Biochemist: The target is a flavin reductase family protein from Hyphomicrobiales.

Target sequence: MACTSQDFRLAMRRFPAGVAIVAAGARPYRAGMTATAICSLSADPPQVLVCLNQRAMTTRTIGQCRRFSINLLNTGQLPLARIFAGLEGEAAGEEKFCTGAWRDGSSGAPILIDAVLTLECALVTSYAASTHNIVIGKVLDIPGYAAEDALLYRSGAFGRWADLASPQQHFI

Starting binder sequence: SNLTDEEKKEKLKKKVIRIIKNAKEKYGDSERKFLDEYLSKFLDIYDNGTLKELEDEFKEIAYFFIVVLN

Folding the sequences together gives this model.
Amino acid sequence: MACTSQDFRLAMRRFPAGVAIVAAGARPYRAGMTATAICSLSADPPQVLVCLNQRAMTTRTIGQCRRFSINLLNTGQLPLARIFAGLEGEAAGEEKFCTGAWRDGSSGAPILIDAVLTLECALVTSYAASTHNIVIGKVLDIPGYAAEDALLYRSGAFGRWADLASPQQHFI
Amino acid sequence: SNLTDEEKKEKLKKKVIRIIKNAKEKYGDSERKFLDEYLSKFLDIYDNGTLKELEDEFKEIAYFFIVVLN
């Protein structure tokens, strides 16, 4: 007896996720893709992982440059999530970066200005698994934080975080 | 709005055909099979369903792109 792909996809919709863009490369050959499969791996050394499709240009670019950024989106950056997921049209590679405000990070990776969180990573290793790579990165720098609400995604809908109600919310 | 439901459906259909075609050129046989299944279901709803049903199916396609495909 085996879980079907459809059963799996329906079940996984229940996991809320932060929405990020993983970016790599340098002008004029930058690449980036929307990602939700991001995990804190280790605090010491500071490491993260992200699961990226093996065939994505971004995944290849990370392998070549050995540097990448993870850019957690704020709620106002929803249009970037769609563009970098391939949901809005024809933009590919460098063209996607015409939307959003990007600068070169100290690592050489592109970083998104006003992202909720930006991580600059060095590639540690990558494991091929089915259709994706498990990409492990050592966090080299955290260039900034923004106070805006993180963009969340659950069950086909974008949203924002809301704390559970408490009496102290009314007095701060 | 200034667009009818039929005009909105046609606009969405053109968008979905384009994004699925682009994805099929990038990805392997496993992903192409899913993309074909999504397109087939989407087009059936286009022919037989409401704008709301079509928009709901687009949300399923978007979920696949954002969470599963990437």
């Amino acid at each position: 007896m085996a879980c079907t792909s459809q059963d799996f996809r329906l079940a996984m919709r229940r996991f809320p996720a932060g929405v990020a863009i993983v970016a790599a490369g340098a002008r004029p050959y930058r690449a980036g893709m929307t990602a939700t499969a991001i995990c804190s791996l280790s605090a010491d050394p500071p490491q993260v992982l992200v699961c990226l499709n093996q065939r994505a240009m971004t995944t290849r670019t990370i392998g070549q440059c050995r540097r990448f950024s993870i850019n957690l989106l704020n709620t106002g950056q929803l249009p970037l999530a769609r563009i970098f997921a391939g949901l809005e049209g024809e933009a590919a590679g460098e063209e996607k970066f015409c939307t959003g405000a990007w600068r070169d990070g100290s690592s050489g990776a592109p970083i998104l200005i006003d992202a909720v969180l930006t991580l600059e990573c060095a590639l540690v290793t990558s494991y091929a698994a089915s259709t994706h790579n498990i990409v492990i990165g050592k966090v080299l720098d955290i260039p900034g934080y923004a106070a805006e609400d993180a963009l969340l995604y659950r069950s086909g809908a974008f949203g924002r975080w809301a704390d559970l109600a408490s009496p102290q919310q009314h007095f701060i | 709005s200034n667009l009818t439901d039929e005009e909105k459906k046609e606009k969405l259909k053109k968008k979905v055909i384009r994004i699925i075609k682009n994805a099929k050129e990038k990805y392997g046989d496993s992903e192409r099979k899913f993309l074909d299944e999504y397109l087939s279901k989407f087009l059936d709803i286009y022919d037989n369903g409401t704008l709301k049903e079509l928009e709901d199916e687009f949300k399923e396609i978007a979920y696949f792109f954002i969470v599963v495909l990437n």

All structures and outcomes here are computed predictions, with nothing measured in a lab.

The first round changes the binder's Arg18 to Met, Asn22 to Ser and Glu60 to Asp. What happens?

Structural biologist: Arg18 forms a salt bridge with the target's Glu90, Asn22 grazes that same loop, and Glu60 pairs with the target's Arg13. The variant ranks lower. Met18 rests on the target's Gly89, Ser22 stays marginal, and Asp60 switches to the target's Arg9. Losing either original charge pair could be responsible.

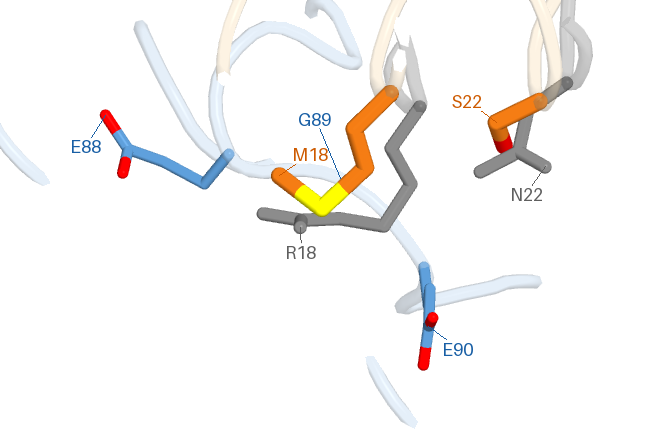
Arg18 to Met and Asn22 to Ser near the target's Glu88, Gly89 and Glu90, with old side chains gray, new ones orange and target residues blue. Here and below, any dashes link polar atoms that lie close in one sampled model; the text follows the consensus of the predictions, so the two can differ.

Biochemist: What about Ile19 to Glu, Phe34 to Ala and Tyr38 to His?

Structural biologist: Ile19 lies against the target's Leu87, Phe34 against its Ser5, and Tyr38 hydrogen-bonds to its Arg9. The modelled interaction gets much weaker. Glu19 puts a charge against greasy Leu87, Ala34 loses contact, and His38 hardly reaches Arg9. Any of these could contribute.

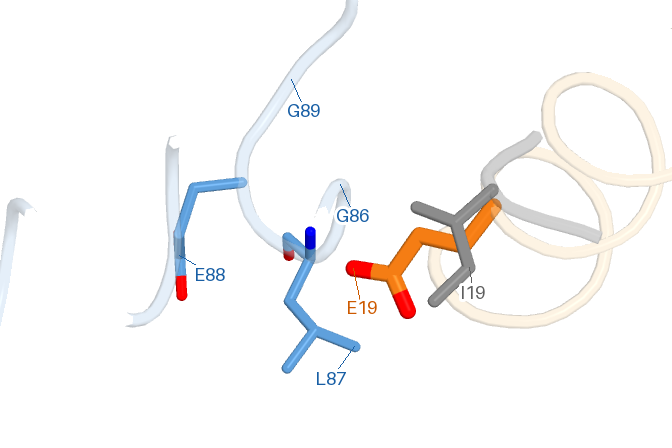
Ile19 to Glu beside the target's Gly86 through Gly89.

Biochemist: And Arg18 to Gly, Gly28 to Tyr and Ala62 to Leu?

Structural biologist: Arg18 pairs with the target's Glu90, Gly28 skims its Arg55, and Ala62 sits against its Leu87. This ranks far lower, with no reliable placement of the binder. Glycine may loosen the first helix, or the larger residues may crowd their sites, but there are no contacts to check.

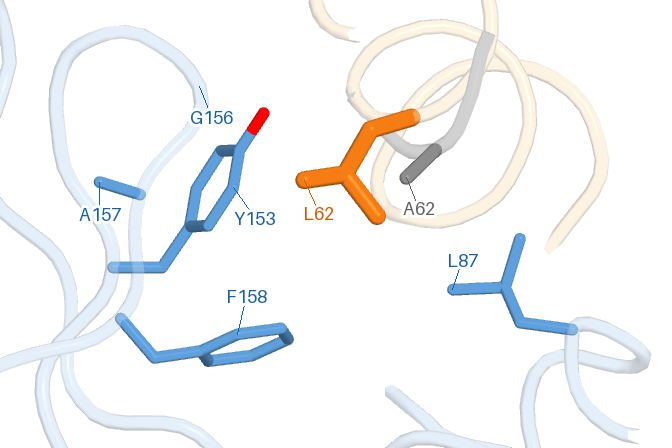
Ala62 to Leu near the target's Leu87, Tyr153 and Phe158.

Biochemist: How do Tyr27 to Ile, Glu31 to Leu and Leu69 to Val fare?

Structural biologist: All three original residues meet the target's Asn53: Tyr27 lies across it and neighboring Arg55, Glu31 hydrogen-bonds to it, and Leu69 bonds through its backbone. The combination is expected to hurt badly. Val69 keeps its bond, but Ile27 and Leu31 leave Asn53, and the binder's Phe34 and Tyr38 lose their contacts too. That suggests a wider loosening.

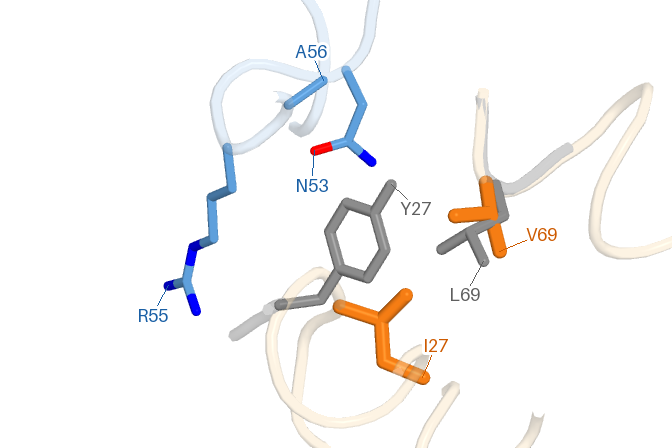
Leu69 to Val and Tyr27 to Ile around the target's Asn53, Arg55 and Ala56.

Biochemist: Next come Glu60 to Gln, Phe65 to Tyr and Leu69 to Lys.

Structural biologist: Glu60 pairs with the target's Arg13, Phe65 covers its Gly86 and Leu87, and Leu69's backbone bonds to its Asn53. The design ranks much worse. Gln60 manages only a hydrogen bond to Arg13, Tyr65 keeps Leu87 alone, and Lys69 retains the backbone bond. The binder's Tyr27 and Glu31 slip off Asn53, so the fit seems to shift, though no single change can be blamed.

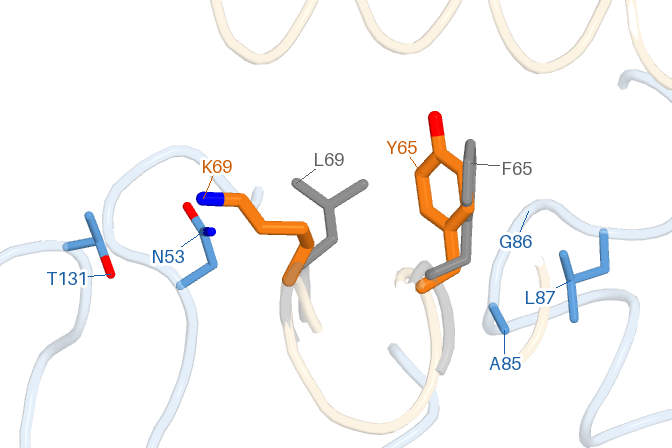
Phe65 to Tyr and Leu69 to Lys near the target's Asn53, Gly86 and Leu87.

Biochemist: What of Glu60 to Leu, Tyr63 to Phe and Val67 to Trp?

Structural biologist: Glu60 has its salt bridge to the target's Arg13. Tyr63 packs and hydrogen-bonds with both that arginine and the target's Tyr153, which Val67 also touches. The result ranks far lower, and the binder's position becomes uncertain. Possible causes are the missing charge, the missing hydroxyl and tryptophan's bulk.

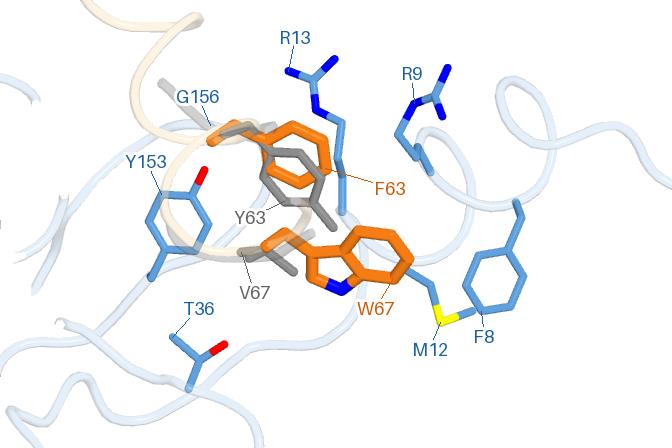
Tyr63 to Phe and Val67 to Trp near the target's Met12, Arg13 and Tyr153.

Biochemist: And Arg18 to Gln, Ala62 to Val and Phe65 to Leu?

Structural biologist: Arg18 pairs with the target's Glu90, while Ala62 and Phe65 both meet its Leu87. The modelled interaction gets weaker. Gln18 hydrogen-bonds to Glu90 without a charge pair, Val62 stays on Leu87, and Leu65 only brushes it. Reduced charge attraction or thinner hydrophobic cover could explain this.

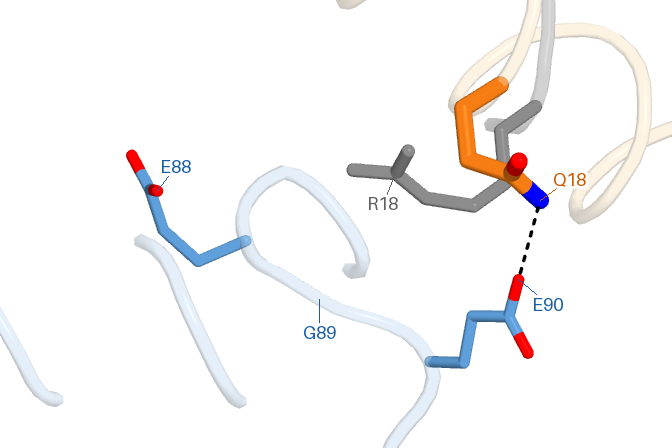
Arg18 to Gln beside the target's Glu88, Gly89 and Glu90.

Biochemist: How about Ile19 to Met, Ser30 to Asp and Val68 to Phe?

Structural biologist: Ile19 touches the target's Leu87, Ser30 has no consistent partner, and Val68 rests on the target's Arg9, with a backbone bond to its His132. This ranks higher and becomes the current lead, carrying all three changes forward. Met19 keeps Leu87, and Asp30 grazes the target's Thr131. Phe68 holds the backbone bond and spreads across the target's Phe8, Arg9 and Met12. An aromatic ring plausibly suits that largely nonpolar patch, but its contribution is not isolated.

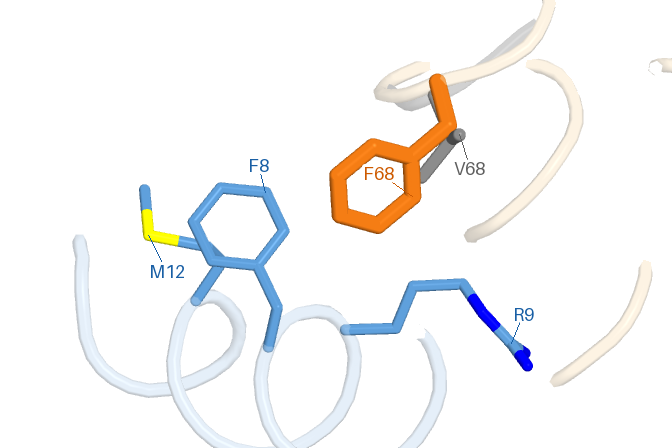
Val68 to Phe beside the target's Phe8, Arg9 and Met12.

Biochemist: From there, what do Met19 to Gln, Tyr27 to Glu and Leu69 to Met do?

Structural biologist: Met19 contacts the target's Leu87, Tyr27 its Asn53 and Arg55, and Leu69 bonds to that Asn53. The variant ranks far below the current lead, and no dependable arrangement emerges. Making two packing residues polar may be costly, though Met69 could also matter.

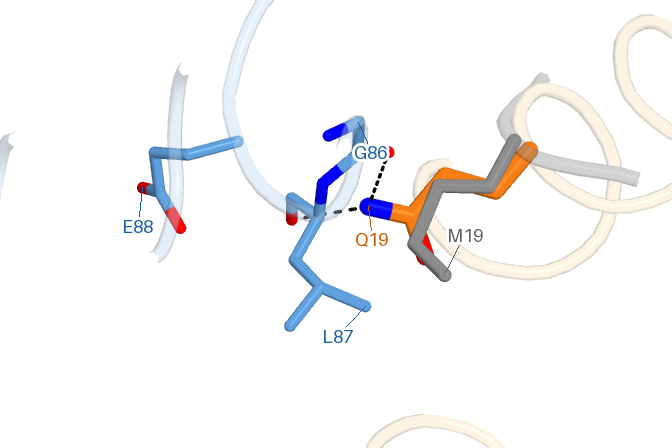
Met19 to Gln next to the target's Gly86, Leu87 and Glu88.

Biochemist: And Phe58 to Tyr, Glu60 to Asp and Phe64 to Ala?

Structural biologist: Phe58 makes no lasting target contact, Glu60 pairs with the target's Arg13, and Phe64 leans on its Arg9. These are expected to hurt considerably. Tyr58 skims the target's Leu87, Asp60 moves to Arg9, and Ala64 scarcely touches that arginine. The binder's Tyr27 and Glu31 also lose the target's Asn53, suggesting the disturbance spreads.

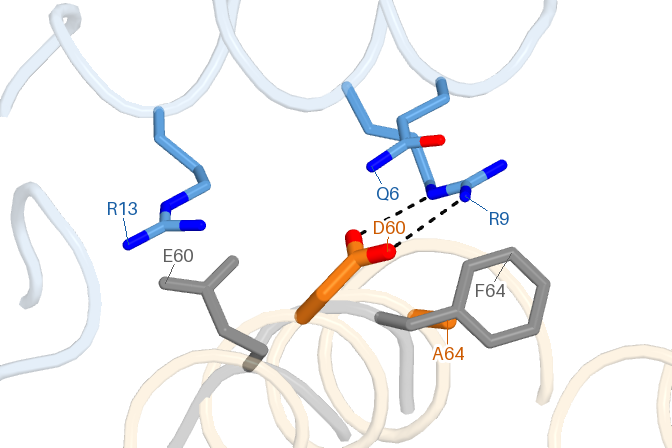
Glu60 to Asp and Phe64 to Ala near the target's Gln6, Arg9 and Arg13.

Biochemist: What about Tyr63 to His alone?

Structural biologist: In the current lead, Tyr63 hydrogen-bonds to the backbone of the target's Met12 and Arg13, and packs against its Arg13 and Tyr153. The ranking is essentially unchanged, so tyrosine stays. His63 loses those two bonds but keeps the packing and its own backbone bond to Tyr153, and adds the target's Gly156. A ring here may matter more than the hydroxyl.

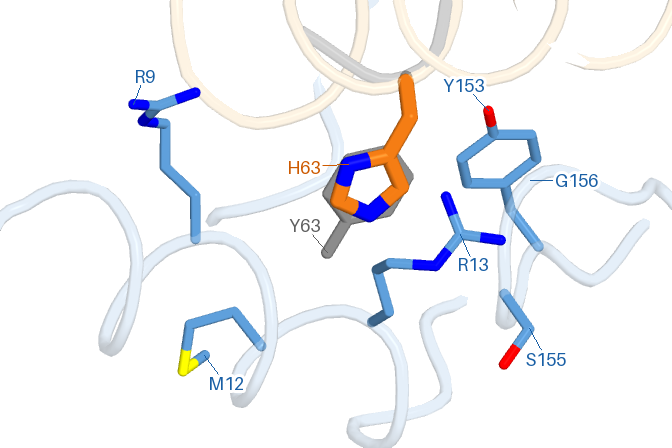
Tyr63 to His among the target's Met12, Arg13, Tyr153 and Gly156.

Biochemist: And Leu69 to Val by itself?

Structural biologist: Leu69's contact is its backbone hydrogen bond to the target's Asn53. The modelled interaction gets far weaker. Val69 makes the same bond, so the contacts do not explain the drop. Valine branches close to the backbone and might strain the end of the helix. This change could account for much of the loss in the earlier round that included it.

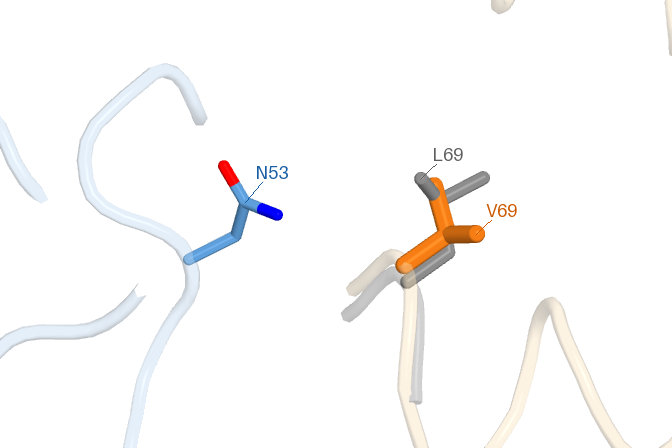
Leu69 to Val beside the target's Asn53.

Biochemist: How do Phe58 to Tyr, Glu60 to Asp and Phe64 to Leu compare?

Structural biologist: Again, Phe58 has no regular target partner, while Glu60 and Phe64 engage the target's Arg13 and Arg9, respectively. This ranks much worse than the current lead. Tyr58 brushes the target's Leu87, Asp60 turns to Arg9, and Leu64 loses contact. Phenylalanine may be needed to cover the arginine, but both rounds that replace it share two other changes.

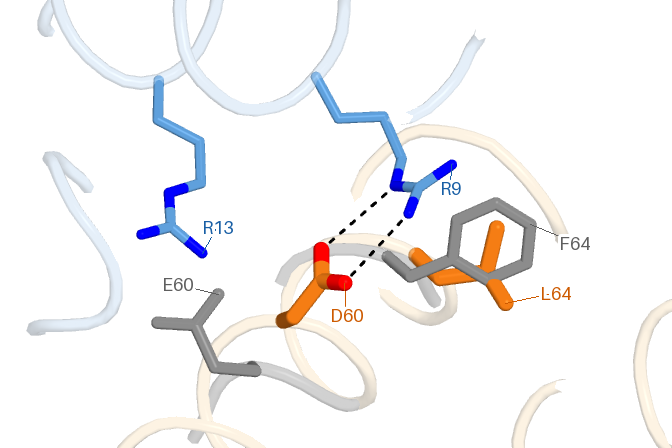
Glu60 to Asp and Phe64 to Leu near the target's Arg9 and Arg13.

Biochemist: What does Tyr27 to Asp do?

Structural biologist: Tyr27 lies over the target's Asn53 and Arg55. The design ranks far lower. Asp27 hardly meets Arg55 despite their opposite charges, and the binder's Tyr63 loses its bonds to the target's Met12 and Arg13. The site probably wants a broad ring to pack against, which fits the earlier rounds with isoleucine and glutamate.

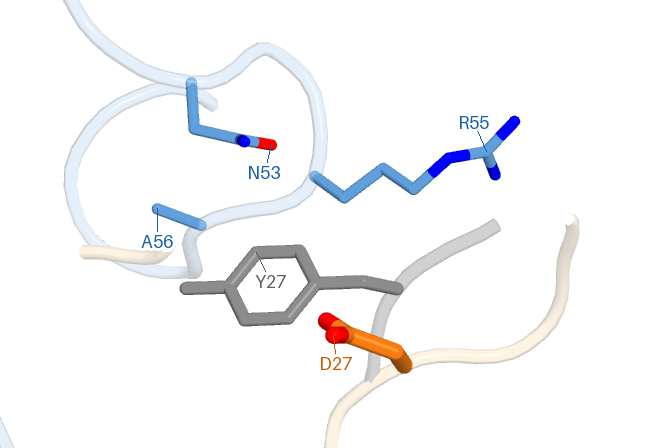
Tyr27 to Asp near the target's Asn53, Arg55 and Ala56.

Biochemist: And Tyr27 to Met, Glu60 to Gln and Ala62 to Asn?

Structural biologist: The original residues meet the target at Asn53 and Arg55, at Arg13, and at Leu87, respectively. The set is expected to hurt greatly, and the binder has no trustworthy placement. It removes a ring and a charge and puts a polar group beside leucine, any of which might be the cause.

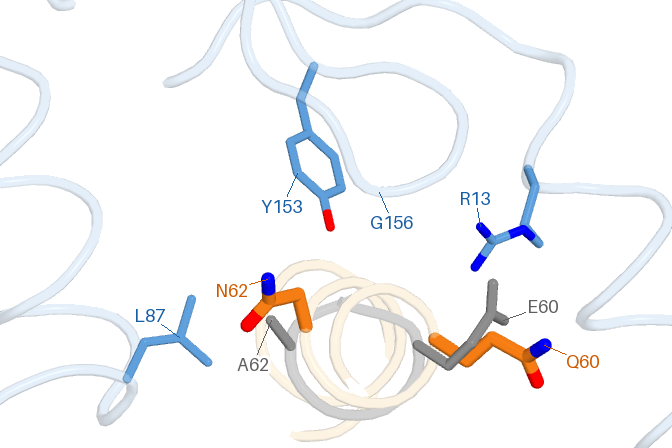
Ala62 to Asn and Glu60 to Gln near the target's Arg13, Leu87 and Tyr153.

Biochemist: What happens with Lys26 to Glu?

Structural biologist: Lys26 sits near the target's Lys96, positive against positive. The modelled interaction gets stronger, and this becomes the current lead. Glu26 packs against the target's Ala56 and hydrogen-bonds to the backbone of its Met57, while the binder's Tyr27 also gains Ala56. The benefit probably combines relief of repulsion with these new contacts.

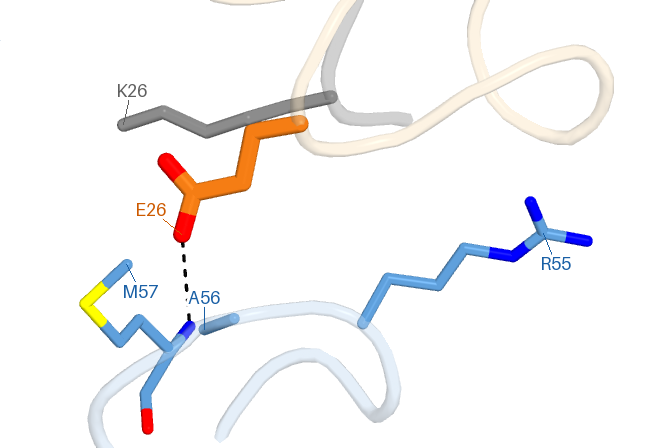
Lys26 to Glu beside the target's Arg55, Ala56 and Met57.

Biochemist: And Glu26 to Asp?

Structural biologist: Glu26 holds the target's Ala56 and Met57. Aspartate ranks lower. It loses both contacts and only grazes the target's Arg55. The charge is the same, so being one carbon shorter is the likely problem.

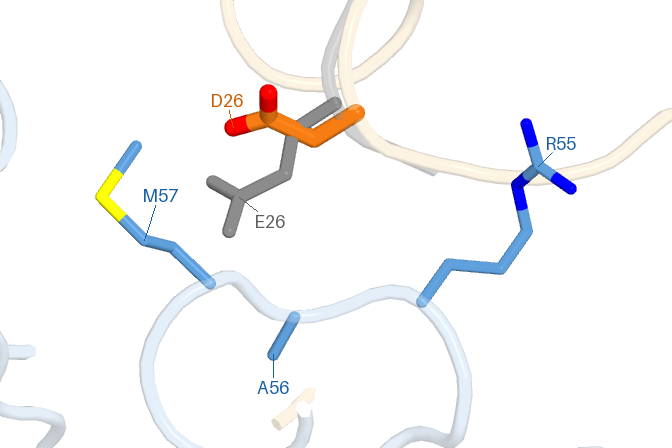
Glu26 to Asp near the target's Arg55, Ala56 and Met57.

Biochemist: What about Glu26 to Asn?

Structural biologist: Glu26 again starts with its Ala56 packing and Met57 bond on the target. The modelled interaction weakens. Asn26, as short as aspartate, also just skims the target's Arg55. Neither residue carries lysine's positive charge, so avoiding repulsion seems insufficient to match glutamate without its reach.

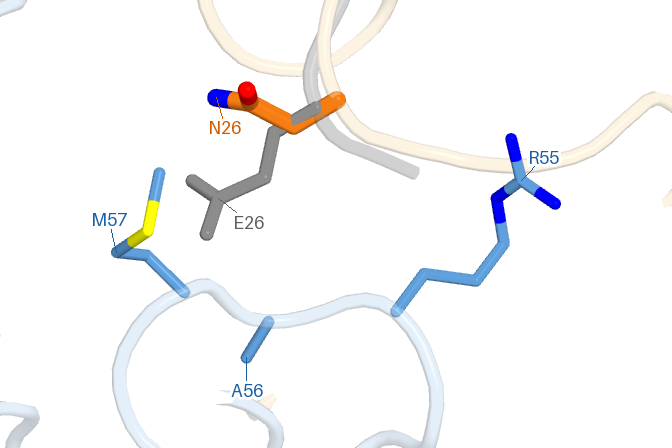
Glu26 to Asn near the target's Arg55, Ala56 and Met57.

Biochemist: Which design is best overall?

Structural biologist: It combines Ile19 to Met, Lys26 to Glu, Ser30 to Asp and Val68 to Phe. It ranks far above the start, with a confidently predicted interface.

Final binder sequence: SNLTDEEKKEKLKKKVIRMIKNAKEEYGDDERKFLDEYLSKFLDIYDNGTLKELEDEFKEIAYFFIVFLN

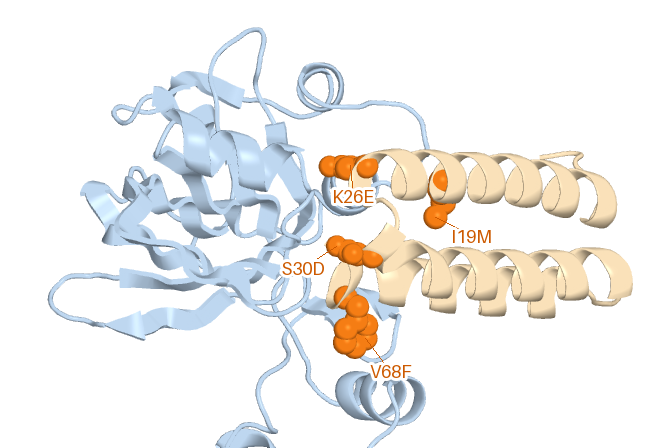
The final complex, with the target pale blue, the binder pale orange and the side chains that differ from the start as orange spheres.

Biochemist: So what does this target want from a binder?

Structural biologist: Single changes give the firmest guidance. The predictions favor glutamate at binder position 26, long enough to reach the target's Met57 backbone, tyrosine at 27 over its Asn53, Arg55 and Ala56, and leucine at 69. At 63, tyrosine or histidine serves against the target's Arg13 and Tyr153.

With less certainty, they favor phenylalanine at 68 on the target's Phe8, Arg9 and Met12, phenylalanine at 64 on its Arg9, and nonpolar Met19, Ala62 and Phe65 around its Leu87. The binder's Glu60 and Asp30 pair with the target's Arg13 and Arg55. Binder residues 68 to 70 hydrogen-bond, largely through their backbone, to the target's Asn53 and His132.

The predictions argue against lysine or short polar residues at 26, aspartate at 27 and valine at 69. More tentatively, avoid shortening or neutralizing the binder's Glu60, or placing polar groups against the target's Leu87.